# Mutating a nanobody against an archaeal HEAT repeat protein

The target is a HEAT repeat domain-containing protein from a Euryarchaeota archaeon, possibly just one domain of it: MPRDPEREAFVERVKAIDRVFKAGDVDGTLGLLPALMAMGAERPILSQKKSHYVGSLALRCLRKGDAKSAIRFLDFADANIRDDHLIPMLRDERAKFRKEAVRATAPGAATG

The starting nanobody is: EVQLVESGGGLVQAGGSLRLSCAASGRTFLDLIMGWFRQAPGKERTFVARIIVFLGITYYADSVKGRFTISRDNAKNTVYLQMNSLKPEDTAIYYCAAPDIASPVFDEYYWGQGTQVTVSS

The site is helical and mixes greasy and charged side chains. The nanobody's CDR2 loop covers the target's Leu59, Leu62, Met89 and Phe97, CDR1 meets target Arg63, and CDR3 reaches target His52 and Ser56. Binder Asp31 and Arg50 form salt bridges with target Arg63 and Glu93, respectively. Numbering runs sequentially along each chain, with no antibody scheme.

Every structure here, and every verdict on binding, comes from computation rather than measurement. At each step a script mutates the baseline, the best design so far.

## I52P/F54L/E108K

Binder Ile52 touches target Leu59, Glu93 and Phe97, binder Phe54 lies against target Leu62 and Arg63, and binder Glu108 has no steady partner. What happens when all three change?

The variant scores below the baseline and has no reliable pose. Proline may distort CDR2 while leucine offers less surface than the ring, but the effects cannot be separated.

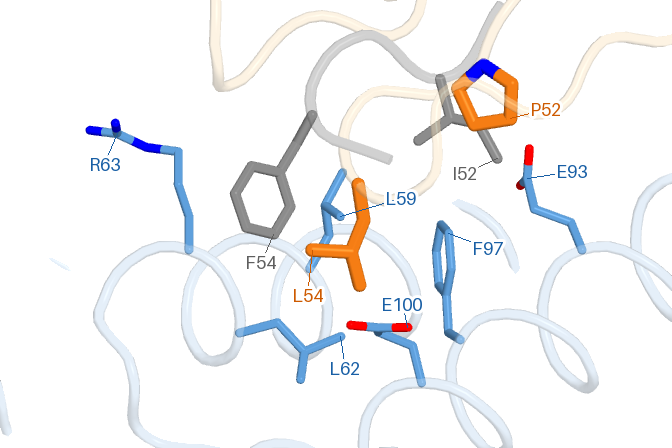
F54L and I52P, laid onto the earlier pose near target Leu59, Leu62, Arg63 and Phe97, with old side chains gray, new ones orange and target residues blue. Each close-up shows one of several predicted models, with close polar atoms joined by dashes; the text counts only contacts that most of the models share.

## F54G/I101T

This step removes the binder's Phe54 side chain from target Leu62 and Arg63, and puts threonine in place of binder Ile101, which rests on target Ser56. How does the design respond?

The pair is predicted to be harmful, and no convincing complex emerges. Both mutations remove nonpolar surface, a plausible cost.

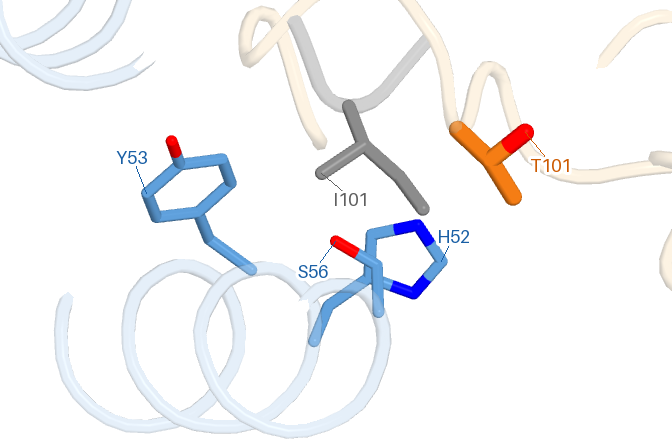
I101T beside target His52, Tyr53 and Ser56.

## Y59L/A102S/P104W

Binder Tyr59 sits on target Met89 and Glu93. In CDR3, Ala102 only grazes target Lys15 and Asp18, and Pro104 grazes target Val11 and Lys15. What do leucine, serine and tryptophan do here?

The variant scores far above the baseline, and all three mutations carry forward. The pose shifts: Trp104 lies against target His52, Ser56 and Phe97, Ser102 meets target Arg60, and binder Leu59 keeps the tyrosine's partners. CDR2 loses some packing, but its Ile57 gains target Phe97 and Glu100, and its Thr58 backbone hydrogen-bonds to target Lys96. The broad tryptophan ring probably fills space that proline could not, though credit belongs to the trio.

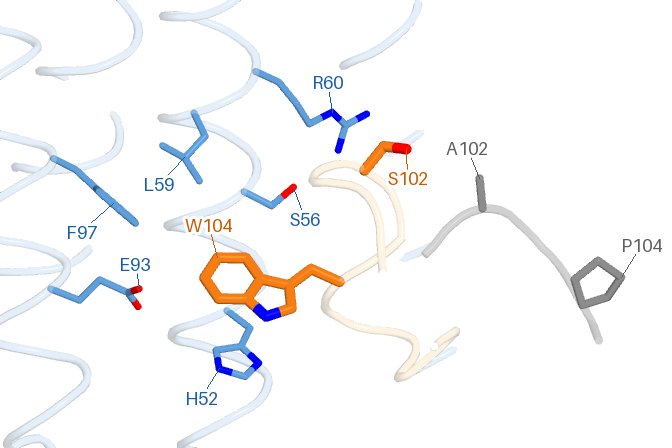
P104W and A102S near target His52, Ser56, Arg60 and Phe97, with the old binder laid onto the new pose.

## L59F/S102G/V105R

Binder Leu59 touches target Met89 and Glu93, and binder Ser102 touches target Arg60. Binder Val105 nestles against target Lys49 and Tyr53, with a backbone hydrogen bond to the lysine. How do a ring, a glycine and a positive charge fare?

They are predicted to be very harmful, leaving no trustworthy pose. One possibility is repulsion between the new arginine and target Lys49.

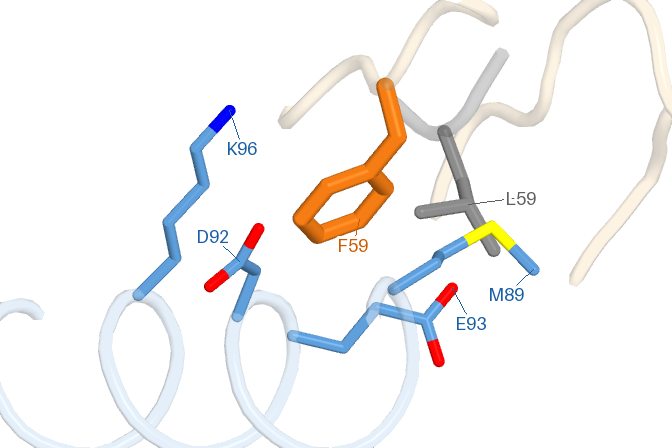
L59F beside target Met89, Asp92, Glu93 and Lys96.

## F54V/L59Y

Binder Phe54 now spans target Leu59, Leu62 and Arg63, while the binder's own Leu59 rests on target Met89 and Glu93. What if the first shrinks and the second returns to tyrosine?

The design scores far below the baseline, and its placement is uncertain. Valine may be too short to cover the patch, and tyrosine may suit the shifted pose less than the original one.

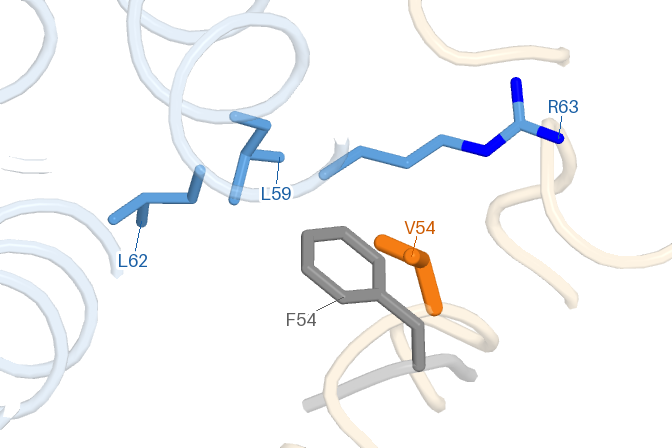
F54V facing target Leu59, Leu62 and Arg63.

## S102P/W104L

Binder Ser102 contacts target Arg60, and binder Trp104 contacts target His52, Ser56 and Phe97. What comes of proline and leucine in their places?

The prediction is that they do considerable harm. Pro102 only brushes the target. Leu104 keeps target His52 and makes a backbone hydrogen bond to target Lys49, but misses the tryptophan's other partners. Binder Ile101 also loses a backbone hydrogen bond to target Ser56. A smaller side chain and a stiffer loop probably fit this surface less closely.

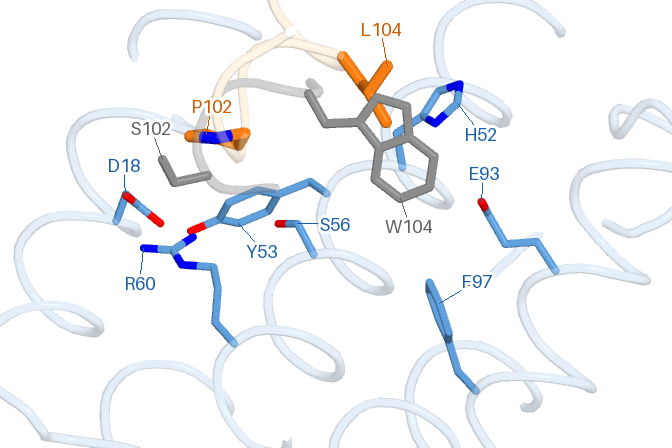
W104L and S102P near target His52, Ser56, Arg60 and Phe97.

## R50K/I52N/S102T

Binder Arg50 pairs with target Glu93, binder Ile52 sits on target Leu59 and Phe97, and binder Ser102 meets target Arg60. What is the effect of two conservative swaps and a polar one?

The result scores far below the baseline, with no dependable pose. Asparagine is a likely mismatch for greasy neighbors, and lysine may not reproduce arginine's salt bridge geometry.

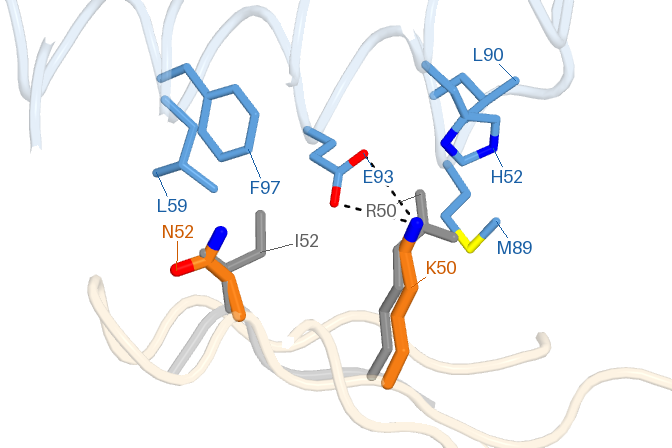
R50K and I52N near target Leu59, Glu93 and Phe97.

## L59Y/W104P/F106D

Two binder positions revert: Leu59, on target Met89 and Glu93, and Trp104, on target His52, Ser56 and Phe97. Binder Phe106, which covers target Val11, Val14 and Lys15, becomes aspartate. Where does that leave the design?

It lands far below the baseline. Binder Tyr59 keeps only target Met89, Pro104 touches target Val14, and Asp106 forms salt bridges with target Arg7 and Lys49. The new charge pairs apparently cannot make up for the loss of two large CDR3 rings.

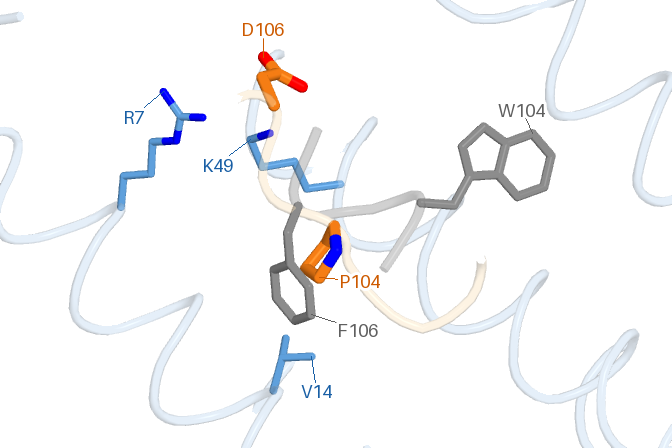
W104P and F106D near target Arg7, Val14 and Lys49, with the old binder laid onto the new pose.

## F54M/S102V

Binder Phe54 lies across target Leu59, Leu62 and Arg63, and binder Ser102 touches target Arg60. How do methionine and valine compare?

Together they are predicted to be very harmful. The pose moves, and although Val102 still meets target Arg60, Met54 only skims target Leu59 and Arg63. Binder Leu55 and Ile57 both leave target Glu100. A flexible chain may anchor CDR2 less well than a flat ring.

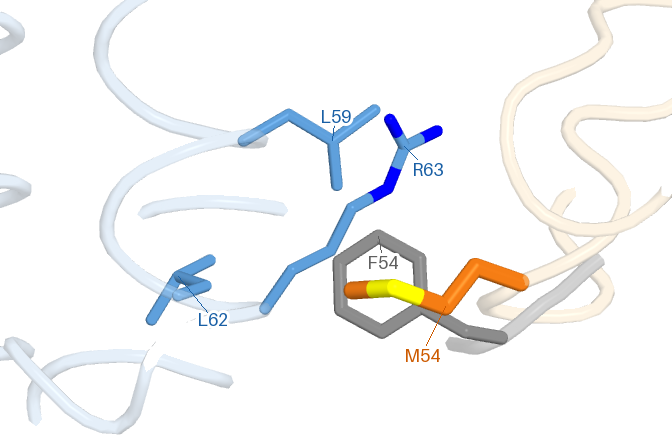
F54M beside target Leu59, Leu62 and Arg63.

## L30Y/W104R

Binder Leu30 is in faint contact with target Arg63, while binder Trp104 rests on target His52, Ser56 and Phe97. What happens with tyrosine and arginine instead?

This variant scores far below the baseline. In a shifted pose, Tyr30 leans on target Arg63 and Arg104 forms a salt bridge with target Glu93, while binder Phe106 loses target Val11. The bridge seems a poor substitute for the tryptophan's packing.

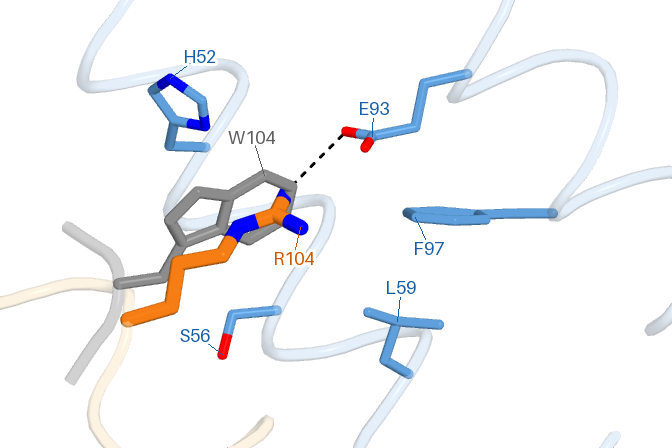
W104R near target His52, Ser56, Glu93 and Phe97.

## V105D/E108D

Binder Val105 touches target Lys49 and Tyr53, and its backbone hydrogen-bonds to that lysine. Binder Glu108 has no lasting contact. What does aspartate do at both positions?

The pair is predicted to be helpful and joins the baseline. Asp105 forms a salt bridge with target Lys49, binder Ile101 gains target Arg63, and Asp108 still has no steady partner. Charge complementarity is a reasonable explanation, here achieved with the aromatic residues retained.

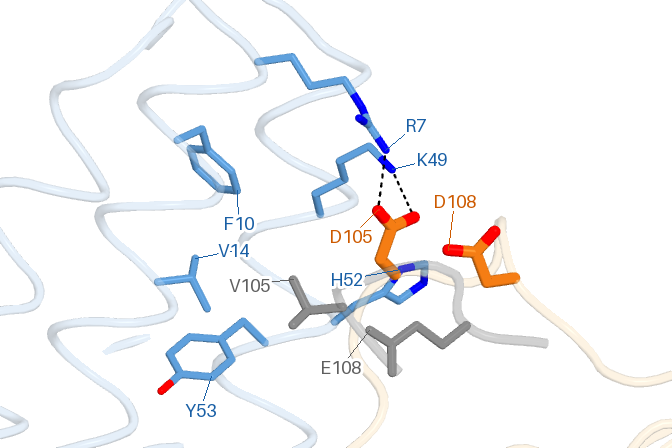
V105D and E108D, with target Arg7, Val14, Lys49 and Tyr53.

## F54K/L59H/W104F

In this baseline, binder Trp104 sits among target Phe10, Val11, Val14, Lys49, His52 and Tyr53. Binder Phe54 still covers target Leu59, Leu62 and Arg63, and binder Leu59 touches target Met89 and Glu93. What follows from replacing all three?

The variant scores far below the baseline and finds no credible pose. Lysine puts a positive charge by target leucines and an arginine, a likely liability that prevents a verdict on the other two mutations.

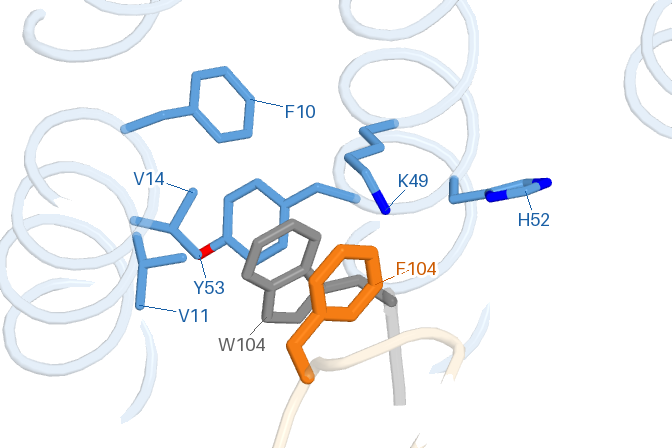
W104F laid onto the earlier pose, among target Phe10, Val14, Lys49, His52 and Tyr53.

## L55F/T58S

Binder Leu55 rests against target Glu100, and binder Thr58 hydrogen-bonds through its backbone to target Lys96. How do a larger hydrophobe and a smaller hydroxyl residue perform?

They are predicted to be highly harmful, and the pose becomes uncertain. The contacts do not explain why, since serine could make the same backbone bond.

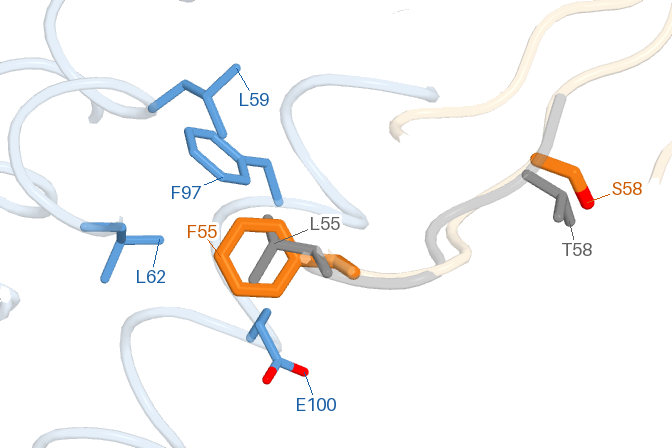
L55F and T58S, with target Leu59, Leu62, Phe97 and Glu100.

## F54E/L55E/L59G

Binder Phe54 meets target Leu59, Leu62 and Arg63, binder Leu55 meets target Glu100, and binder Leu59 meets target Met89 and Glu93. What do two acids and a glycine bring?

The design falls far below the baseline, without a reliable pose. Glu54 might have paired with target Arg63, but much of CDR2's nonpolar surface is gone, and Glu55 may repel target Glu100.

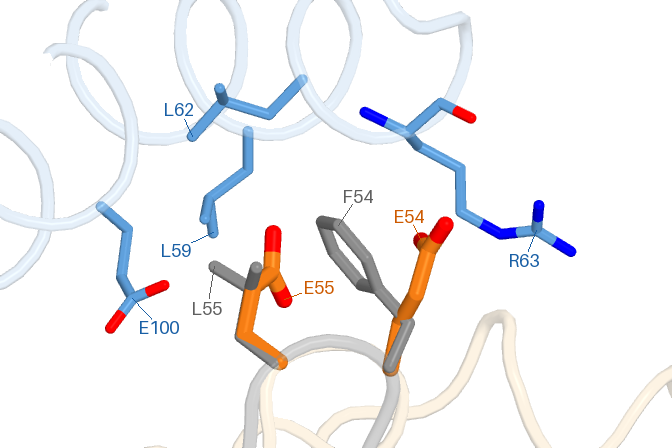
F54E and L55E laid onto the earlier pose, near target Leu59, Leu62, Arg63 and Glu100.

## F54G/S103A

Glycine replaces binder Phe54, which covers target Leu59, Leu62 and Arg63. Alanine replaces binder Ser103, which only brushes target Ser56. What does this trimming do?

It is predicted to be very harmful, and no convincing pose remains. Since the serine makes so little contact, the missing ring is the likelier cause.

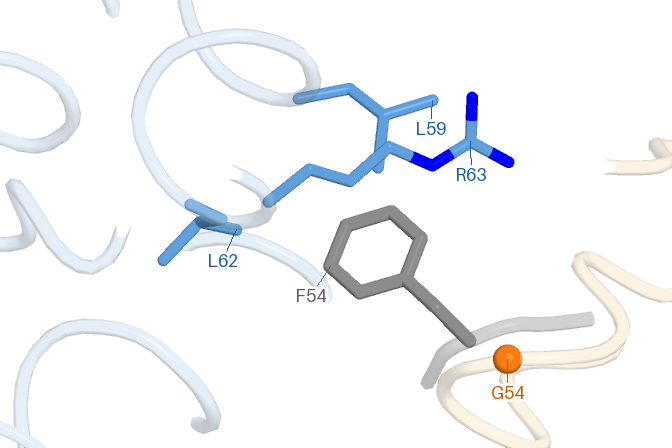
F54G facing target Leu59, Leu62 and Arg63.

## L59Y/S102G

Binder Leu59, on target Met89 and Glu93, returns to tyrosine, while binder Ser102, on target Arg60, loses its side chain. How does this combination rank?

It scores far below the baseline, with no trustworthy placement. Trp104 is still present, so it evidently does not suffice. Tyrosine may crowd this pose, or glycine may loosen CDR3.

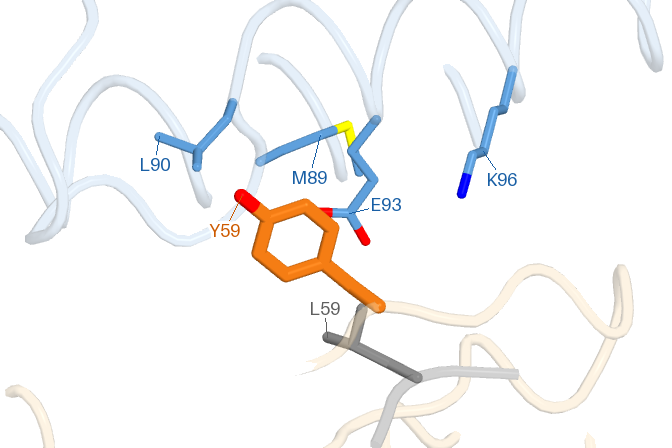
L59Y beside target Met89, Leu90, Glu93 and Lys96.

## P99I/D105V/D107G

Binder Pro99 has no steady contact in this baseline. Binder Asp105 forms a salt bridge with target Lys49, and binder Asp107 with both target Arg7 and Lys49. What happens when the proline and both charges go?

The variant scores above the baseline and replaces it. Val105 packs against target Val14, Lys49 and Tyr53 and regains its backbone hydrogen bond to the lysine. Binder Ile101 loses target Arg63 and trades its hydrogen bond to target Ser56 for packing. Neither Ile99 nor Gly107 holds a steady contact, so they may act through loop shape. The salt bridges appear dispensable in this setting.

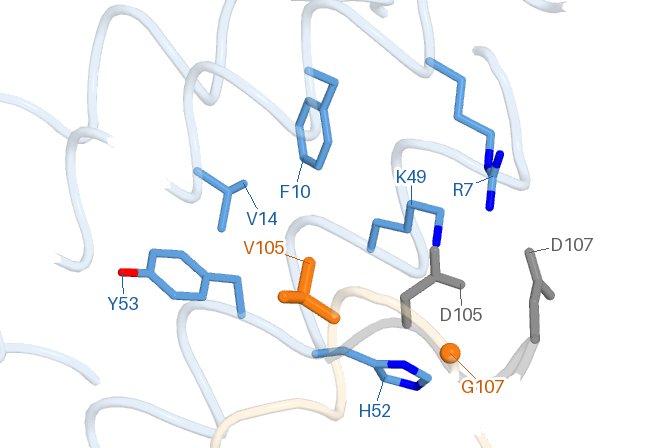
D105V and D107G near target Arg7, Val14, Lys49 and Tyr53.

## What this target wants

The best design carries Y59L/P99I/A102S/P104W/D107G/E108D. It scores far above the start and has a confidently predicted interface: EVQLVESGGGLVQAGGSLRLSCAASGRTFLDLIMGWFRQAPGKERTFVARIIVFLGITLYADSVKGRFTISRDNAKNTVYLQMNSLKPEDTAIYYCAAIDISSWVFGDYYWGQGTQVTVSS

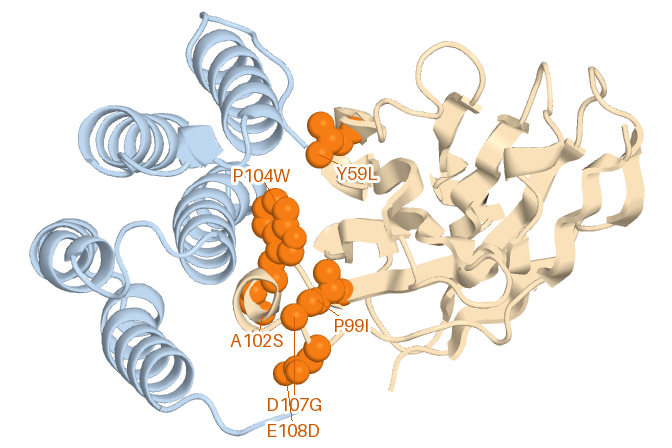
The final complex, with the target pale blue, the binder pale orange and side chains that differ from the start as orange spheres.

The predictions favor broad nonpolar packing from two loops, though no mutation was tested alone. In CDR2, they favor Phe54 over target Leu59, Leu62 and Arg63: every variant replacing it scores lower. Aliphatic Ile52, Leu55 and Ile57 extend the cover to target Phe97 and Glu100, and binder Leu59 suits target Met89 and Glu93.

In CDR3, the favored arrangement has a large ring, Trp104, against target His52, Ser56, Leu59 and Phe97, and another, Phe106, over target Val11, Val14 and Lys15. Binder Ile101 and the small, polar Ser102 meet target Arg60. Binder position 105, beside target Lys49, accepts valine or aspartate, depending on its neighbors.

The best design also keeps salt bridges from binder Asp31 to target Arg63 and from binder Arg50 to target Glu93, plus backbone hydrogen bonds from binder Thr58 and Val105 to target Lys96 and Lys49, respectively.

The predictions argue against shrinking the interface rings, trading them for charges, or putting polar residues on CDR2's greasy face. On this target, a new salt bridge is not expected to repay the loss of a well-seated aromatic side chain.